Side-chain substitutions in a nanobody modelled against a DUF2325 domain-containing protein

The surface that the nanobody covered on the target, a DUF2325 domain-containing protein, comprised a strand rich in aromatic residues, the helices flanking it and adjoining loops. All structures and binding outcomes were computed, and none was tested by experiment.

Target sequence: MSILLLGGMDRLERHYLNEANQRGINLKVFTKPTKEIGRKIGKVDAIVIFTDKVSHSIKHEIISFARAKGIPFFMYHSCGLCTLRKCLDSIKNLKQKGGLA

Starting binder sequence: EVQLLESGGGEVQPGGSLRLSCAASGFTFSDYFMSWYRQAPGKQREWVSTITTDGEAFYAESVKGRFTISRDNAKNTLYLQMSSLRAEDTAVYYCAKGGDPYGGTFGPPRAYDYWGQGTLVTVKP

Residues are numbered sequentially along each chain, not by an antibody scheme. In the starting model, the binder's third complementarity-determining region (CDR3) ran along target Phe73 to His77, CDR1 met target Met75, and CDR2 lay against the helix bearing target His56, Lys59 and Ile63. Each variant was made from, and compared with, the best binder so far, termed the template.

For the Asp100→Ile/Tyr102→Asp variant, predicted binding improved. In CDR3, Ile100 gave up a hydrogen bond to target Tyr76 but still packed against it and reached Lys86. Asp102 kept the backbone hydrogen bond with target His77 and added a hydrogen bond to Ser78. The two contributions could not be separated here, and both substitutions entered the template.

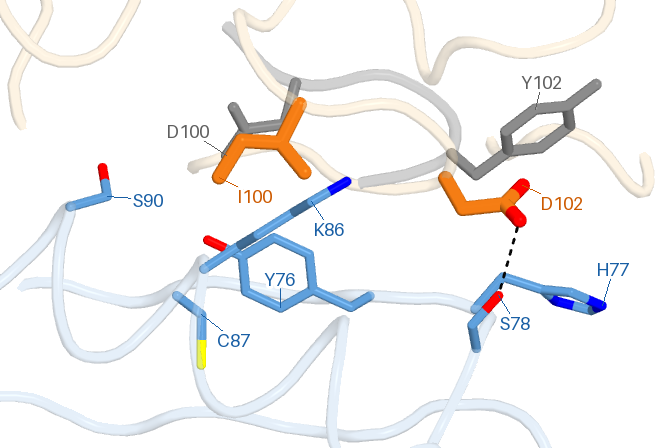
Asp100→Ile/Tyr102→Asp, with old side chains in gray, new ones in orange and target residues, including Tyr76, His77, Ser78 and Lys86, in blue. Throughout, dashed lines are the polar contacts of just the one model drawn; the description keeps to bonds found in a majority of the models.

Carrying Phe33→Gln, the binder was severely impaired in predicted binding. The CDR1 phenylalanine had rested on target Met75, Tyr76 and His77, whereas the variant could not be placed reliably. A flexible, polar amide was presumably a poor replacement for that ring.

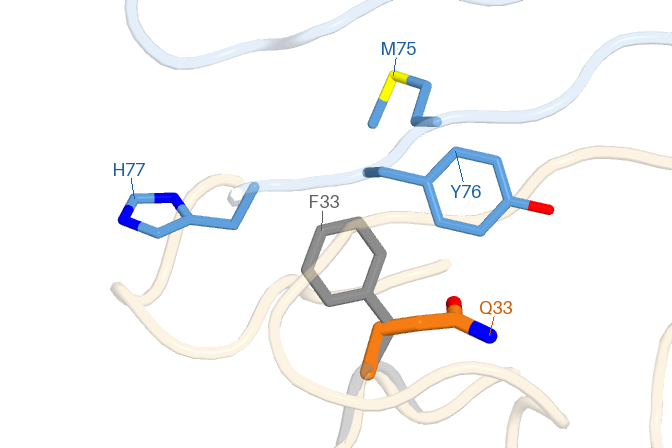
Phe33→Gln, laid onto the template's pose, with target Met75, Tyr76 and His77.

Our calculations indicated that Ala111→Thr disfavored complex formation. This CDR3 alanine had packed against target Leu94; threonine lost that contact and only grazed Gly99. The larger, branched and partly polar side chain may have fitted poorly where a methyl group sufficed.

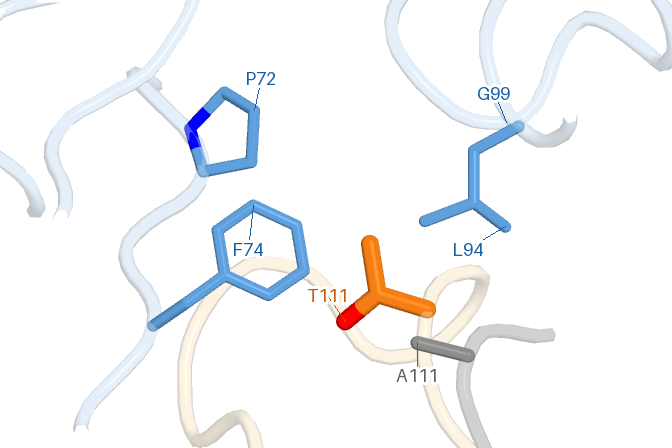
Ala111→Thr with target Pro72, Phe74, Leu94 and Gly99.

Phe33→Trp was predicted to bind far more loosely than the template. Tryptophan retained target Met75 but not Tyr76 or His77, and binder Glu56 and Phe58 no longer packed on target His56. Together with the glutamine result, this suggested that both size and hydrophobicity mattered at position 33.

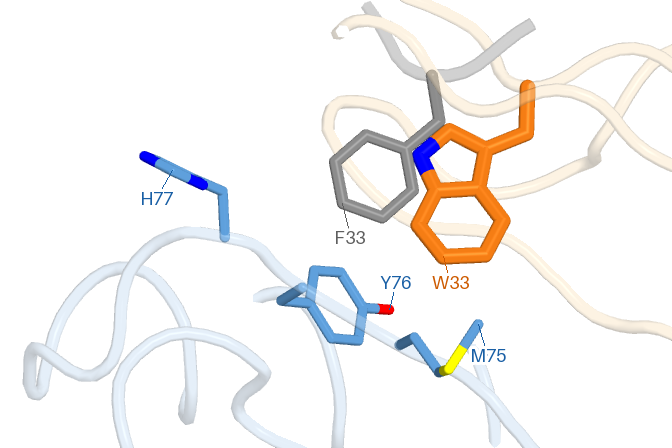
Phe33→Trp with target Met75, Tyr76 and His77.

In the model, Phe33→Trp/Gly103→Phe left the binder much worse at binding. Gly103, in CDR3, had only brushed target Met75 and Tyr76, and the variant adopted no dependable pose. Because Trp33 was already damaging alone, the effect of Phe103 remained unknown.

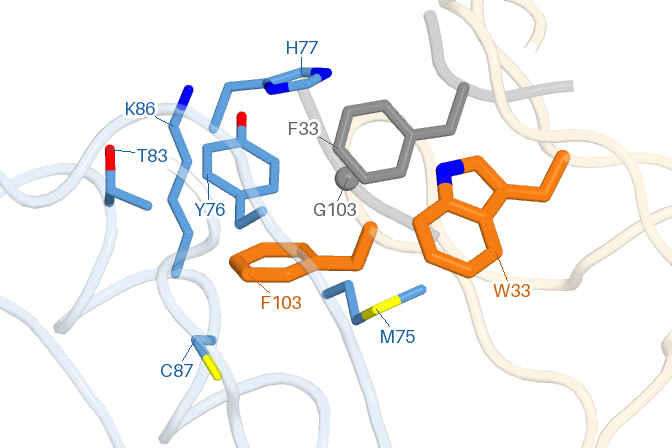
Phe33→Trp/Gly103→Phe with target residues including Met75, Tyr76, His77 and Lys86.

The Ala57→Ile variant had weaker computed binding and was dropped. The CDR2 alanine had lain at the fringe of target His56 and His60, and isoleucine remained marginally in touch with His56 alone. These faint contacts did not explain the loss.

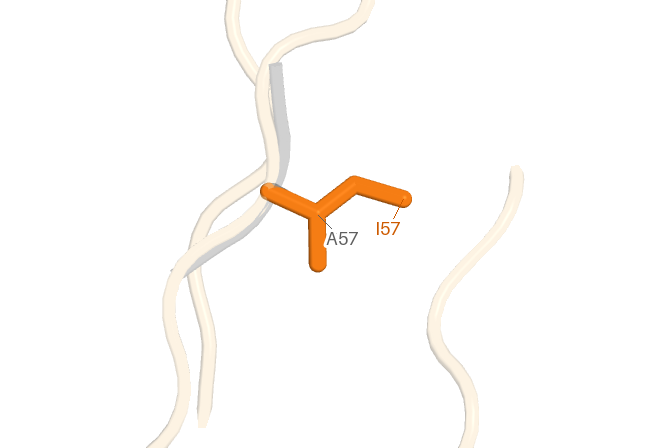
Ala57→Ile, with no target residue near enough to be drawn.

For the Glu56→Trp/Phe58→Ser variant, predicted binding deteriorated sharply. In CDR2, Glu56 had formed a salt bridge with target Lys59, while Phe58 had covered target His56, Lys59, His60, Ile63 and Met75. No reliable complex emerged, plausibly because a charge pair and a broad packing surface were removed together.

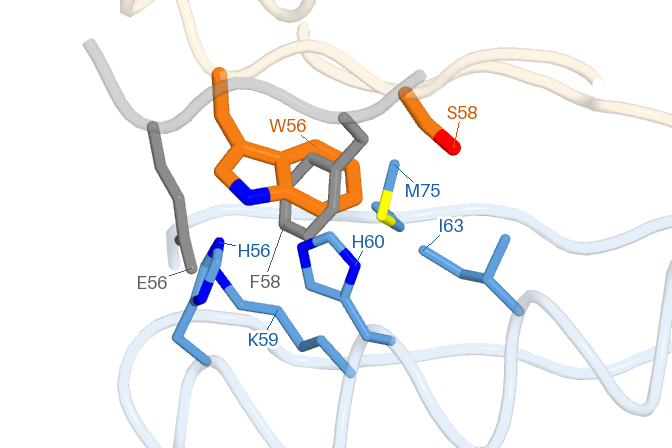
Glu56→Trp/Phe58→Ser with target His56, Lys59, His60, Ile63 and Met75.

With Asp54→Thr, the binder was greatly impaired in modelled binding. The CDR2 aspartate had touched target His77 only lightly in the template, and threonine made no lasting contact. Binder Trp47 also lost target Ile63, and binder Phe58 lost target His56. The local contact alone did not account for so large an effect.

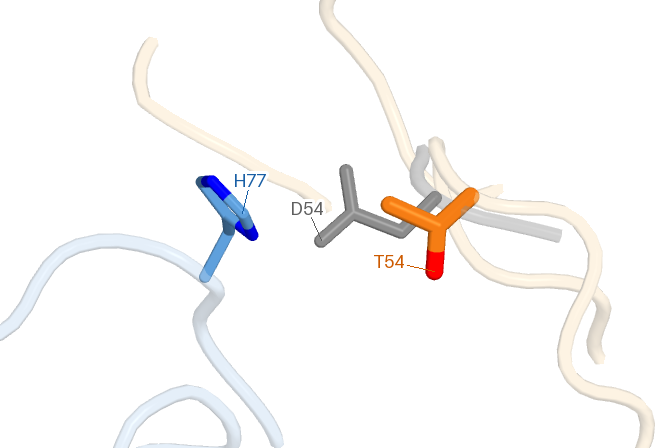
Asp54→Thr with target His77.

The calculations indicated that Pro108→Asn favored complex formation. The CDR3 proline had packed on target Pro72 and Gly99; asparagine, which unlike proline can donate hydrogen bonds, bonded to the Gly99 backbone. Elsewhere, binder Glu56 gained a hydrogen bond to target His60, Asp102 a salt bridge with target Lys86, and Phe106 packing on target Arg67. These gains apparently outweighed some lost packing by binder Phe33 and Trp47, and Asn108 was carried forward.

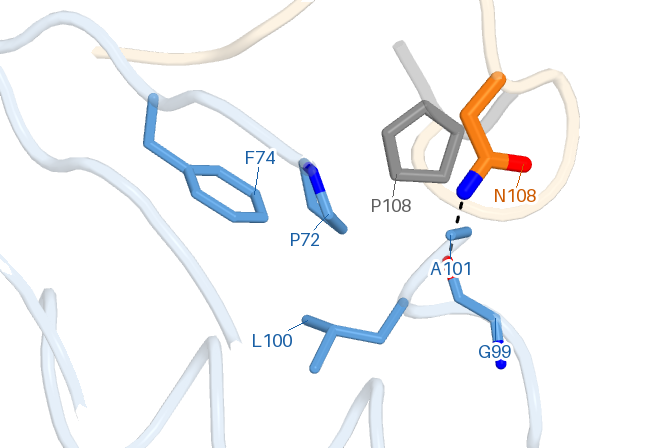
Pro108→Asn with target residues including Pro72, Phe74 and Gly99.

Asp102→Tyr/Phe106→Val was expected to bind much more loosely than the new template. The salt bridge from Asp102 to target Lys86 disappeared, and Val106, also in CDR3, kept target Arg67 and Phe73 but lost Ile63 and Met75. The binder shifted on the target, and neither substitution could be blamed from this variant alone.

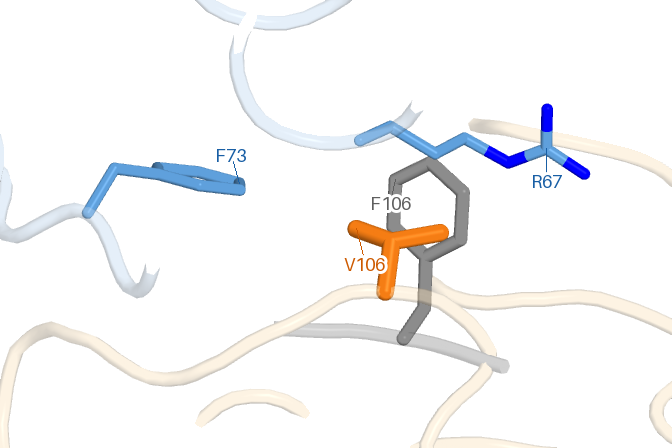
Phe106→Val, with the template laid onto the new pose, beside target Arg67 and Phe73.

In the model, Asp102→Tyr alone left the binder far worse at binding. Tyrosine gave up the salt bridge to target Lys86, packed on Tyr76 and took over the backbone hydrogen bond to Met75 from binder Gly104, which paired with target Phe73 instead. The loop thus appeared to slip along the strand, suggesting that aspartate helped hold it in register in this template.

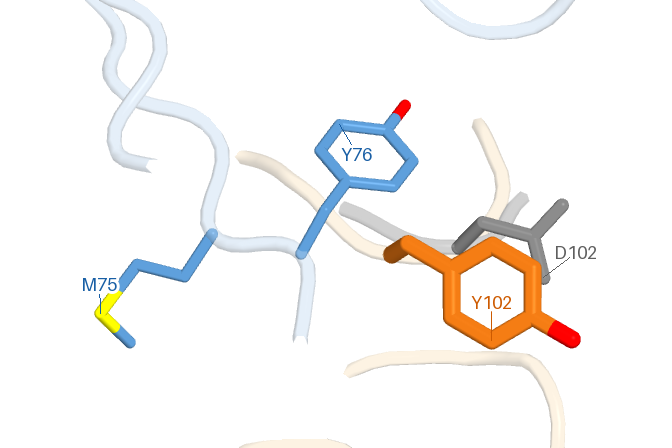
Asp102→Tyr, with the template laid onto the new pose, beside target Met75 and Tyr76.

The Ile100→Asp variant was predicted to bind less well and was set aside. Isoleucine had packed on target Phe74, Tyr76 and Ser90. Aspartate hydrogen-bonded to Tyr76 and Ser90 but lost Phe74, and the salt bridge from binder Asp102 was also lost. Nonpolar packing seemed more valuable here than hydrogen bonds.

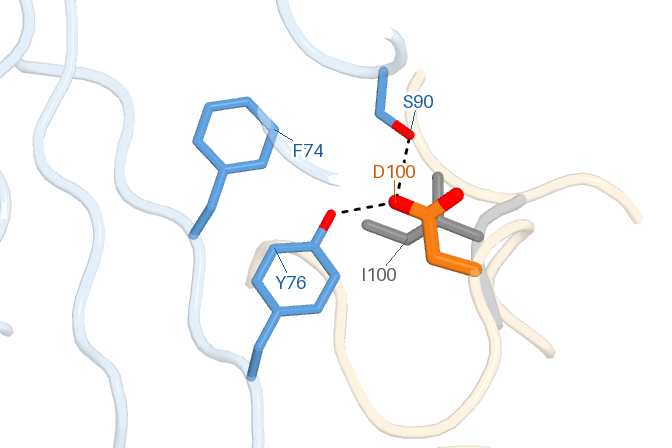
Ile100→Asp with target Phe74, Tyr76 and Ser90.

For the Phe33→Trp/Gly104→Ile variant, computed binding deteriorated greatly. Both positions kept their contacts with target Met75, but neighboring binder Thr105 lost its hydrogen bond to the target Phe73 backbone, and binder Asp102 its salt bridge. A branched residue at 104 may have strained CDR3, although Trp33 alone could have explained the outcome.

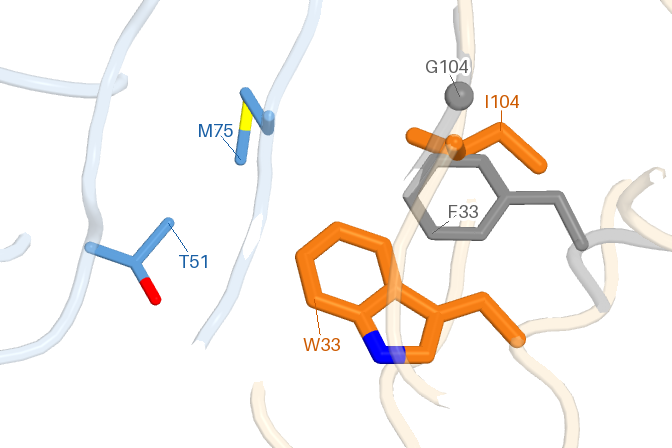
Phe33→Trp/Gly104→Ile with target Thr51 and Met75.

Carrying Phe106→Val alone, the binder was impaired in predicted binding. Valine still touched target Ile63 and Phe73 and added a backbone hydrogen bond with the latter, but no longer reached Arg67 or Met75. It was probably too short to span helix and strand as fully as the ring had.

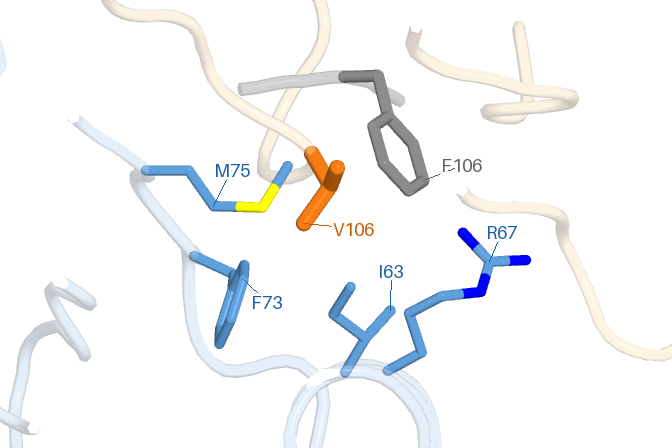
Phe106→Val with target Ile63, Arg67, Phe73 and Met75.

Our calculations indicated that Thr105→Leu strongly disfavored complex formation. The CDR3 threonine had hydrogen-bonded to the target Phe73 backbone while packing on Phe74. Leucine lay against target Pro72 and Phe74 without that bond, and the binder moved, consistent with the hydroxyl having anchored the loop.

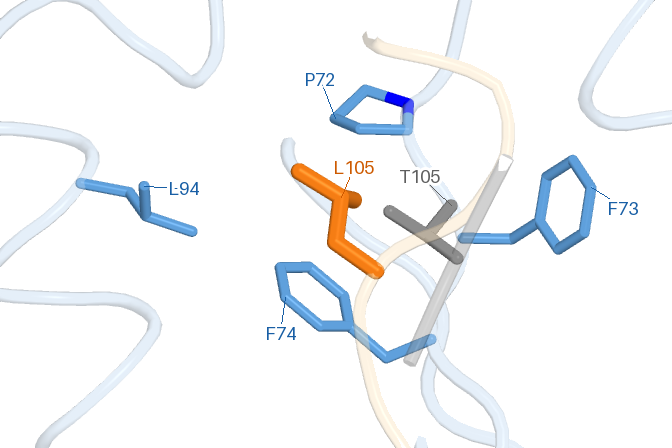
Thr105→Leu with target Pro72, Phe73, Phe74 and Leu94.

Ile100→Trp/Gly104→Val was predicted to bind far more weakly than the template. Trp100 kept target Tyr76 but exchanged Phe74 and Ser90 for Thr83 and Lys86. Val104 preserved the backbone bond with target Met75, yet the pose changed and binder Thr105 lost its hydrogen bond. Added bulk at either position could have been responsible.

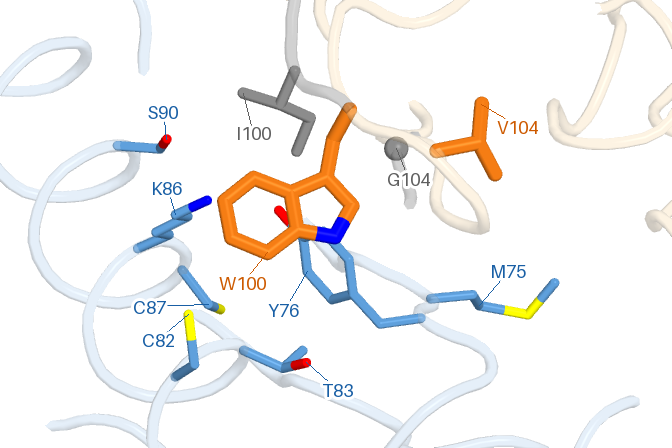
Ile100→Trp/Gly104→Val with target residues including Met75, Tyr76, Thr83 and Lys86.

In the model, Ile100→Phe left the binder better at binding. Phenylalanine retained target Phe74 and Ser90 and traded Tyr76 for Leu94. Its longer, flat side chain probably filled the hydrophobic patch between strand and helix more fully, and it was adopted into the template.

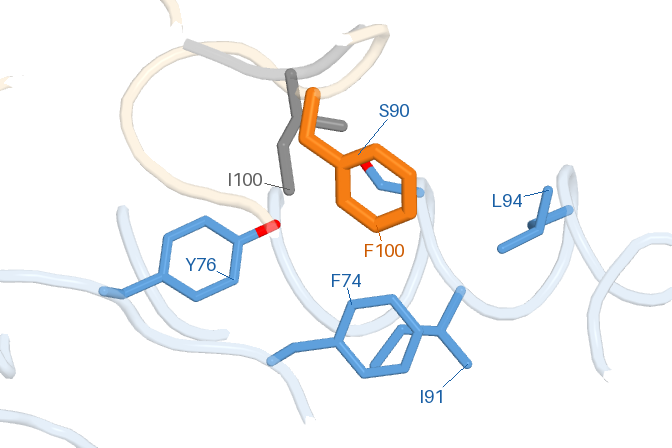
Ile100→Phe with target Phe74, Tyr76, Ser90, Ile91 and Leu94.

The Glu56→Asn variant had much weaker predicted binding and was dropped. Glutamate had formed a salt bridge with target Lys59 and a hydrogen bond to His60, whereas asparagine scarcely reached Lys59. The loss of charge, length or both was the likely cause.

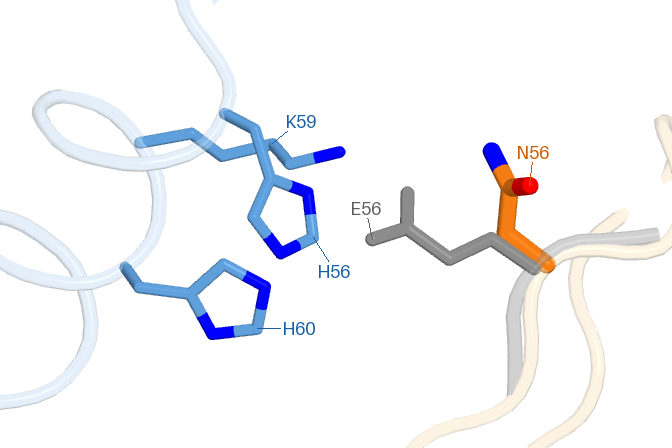
Glu56→Asn with target His56, Lys59 and His60.

The best design overall carried Asp100→Phe/Tyr102→Asp/Pro108→Asn. It ranked far above the starting binder in predicted binding, and its interface was modelled with confidence.

Final binder sequence: EVQLLESGGGEVQPGGSLRLSCAASGFTFSDYFMSWYRQAPGKQREWVSTITTDGEAFYAESVKGRFTISRDNAKNTLYLQMSSLRAEDTAVYYCAKGGFPDGGTFGNPRAYDYWGQGTLVTVKP

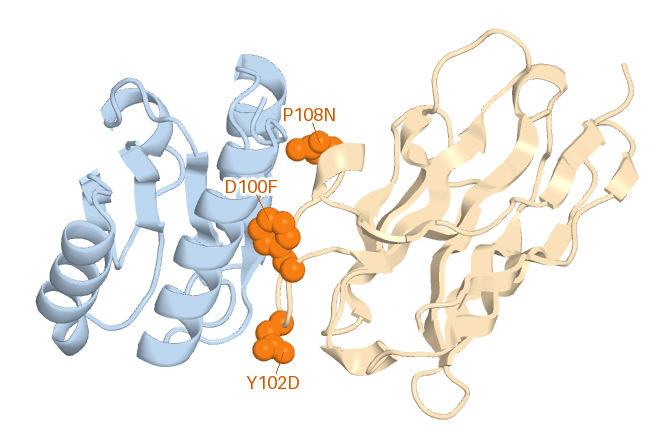
The whole final complex, with the target in pale blue, the binder in pale orange and the side chains that differ from the start as orange spheres.

Overall, the predictions favored a CDR3 hydrogen-bonded to the target strand through Gly104 and Thr105, with phenylalanines packing around it. These were binder Phe33 on target Met75, Phe106 between target Ile63 and Phe73, and Phe100 on target Phe74 and Leu94. Binder Phe58 also covered target Ile63 and Met75, although it was never varied alone. Around this core, the models preferred acidic side chains, with Glu56 facing target Lys59, Asp102 facing target Lys86 and Asp54 beside target His77. They also preferred a hydrogen-bonding asparagine at binder position 108 and small alanines at 57 and 111.

The predictions argued against glutamine or tryptophan at binder position 33, aspartate at 100, valine at 106, removal of the Thr105 hydroxyl, and neutral replacements for the acids at 54, 56 and 102. Replacing binder Gly103 or Gly104 occurred only in paired substitutions, all of which fared poorly, so keeping these glycines remained the cautious choice.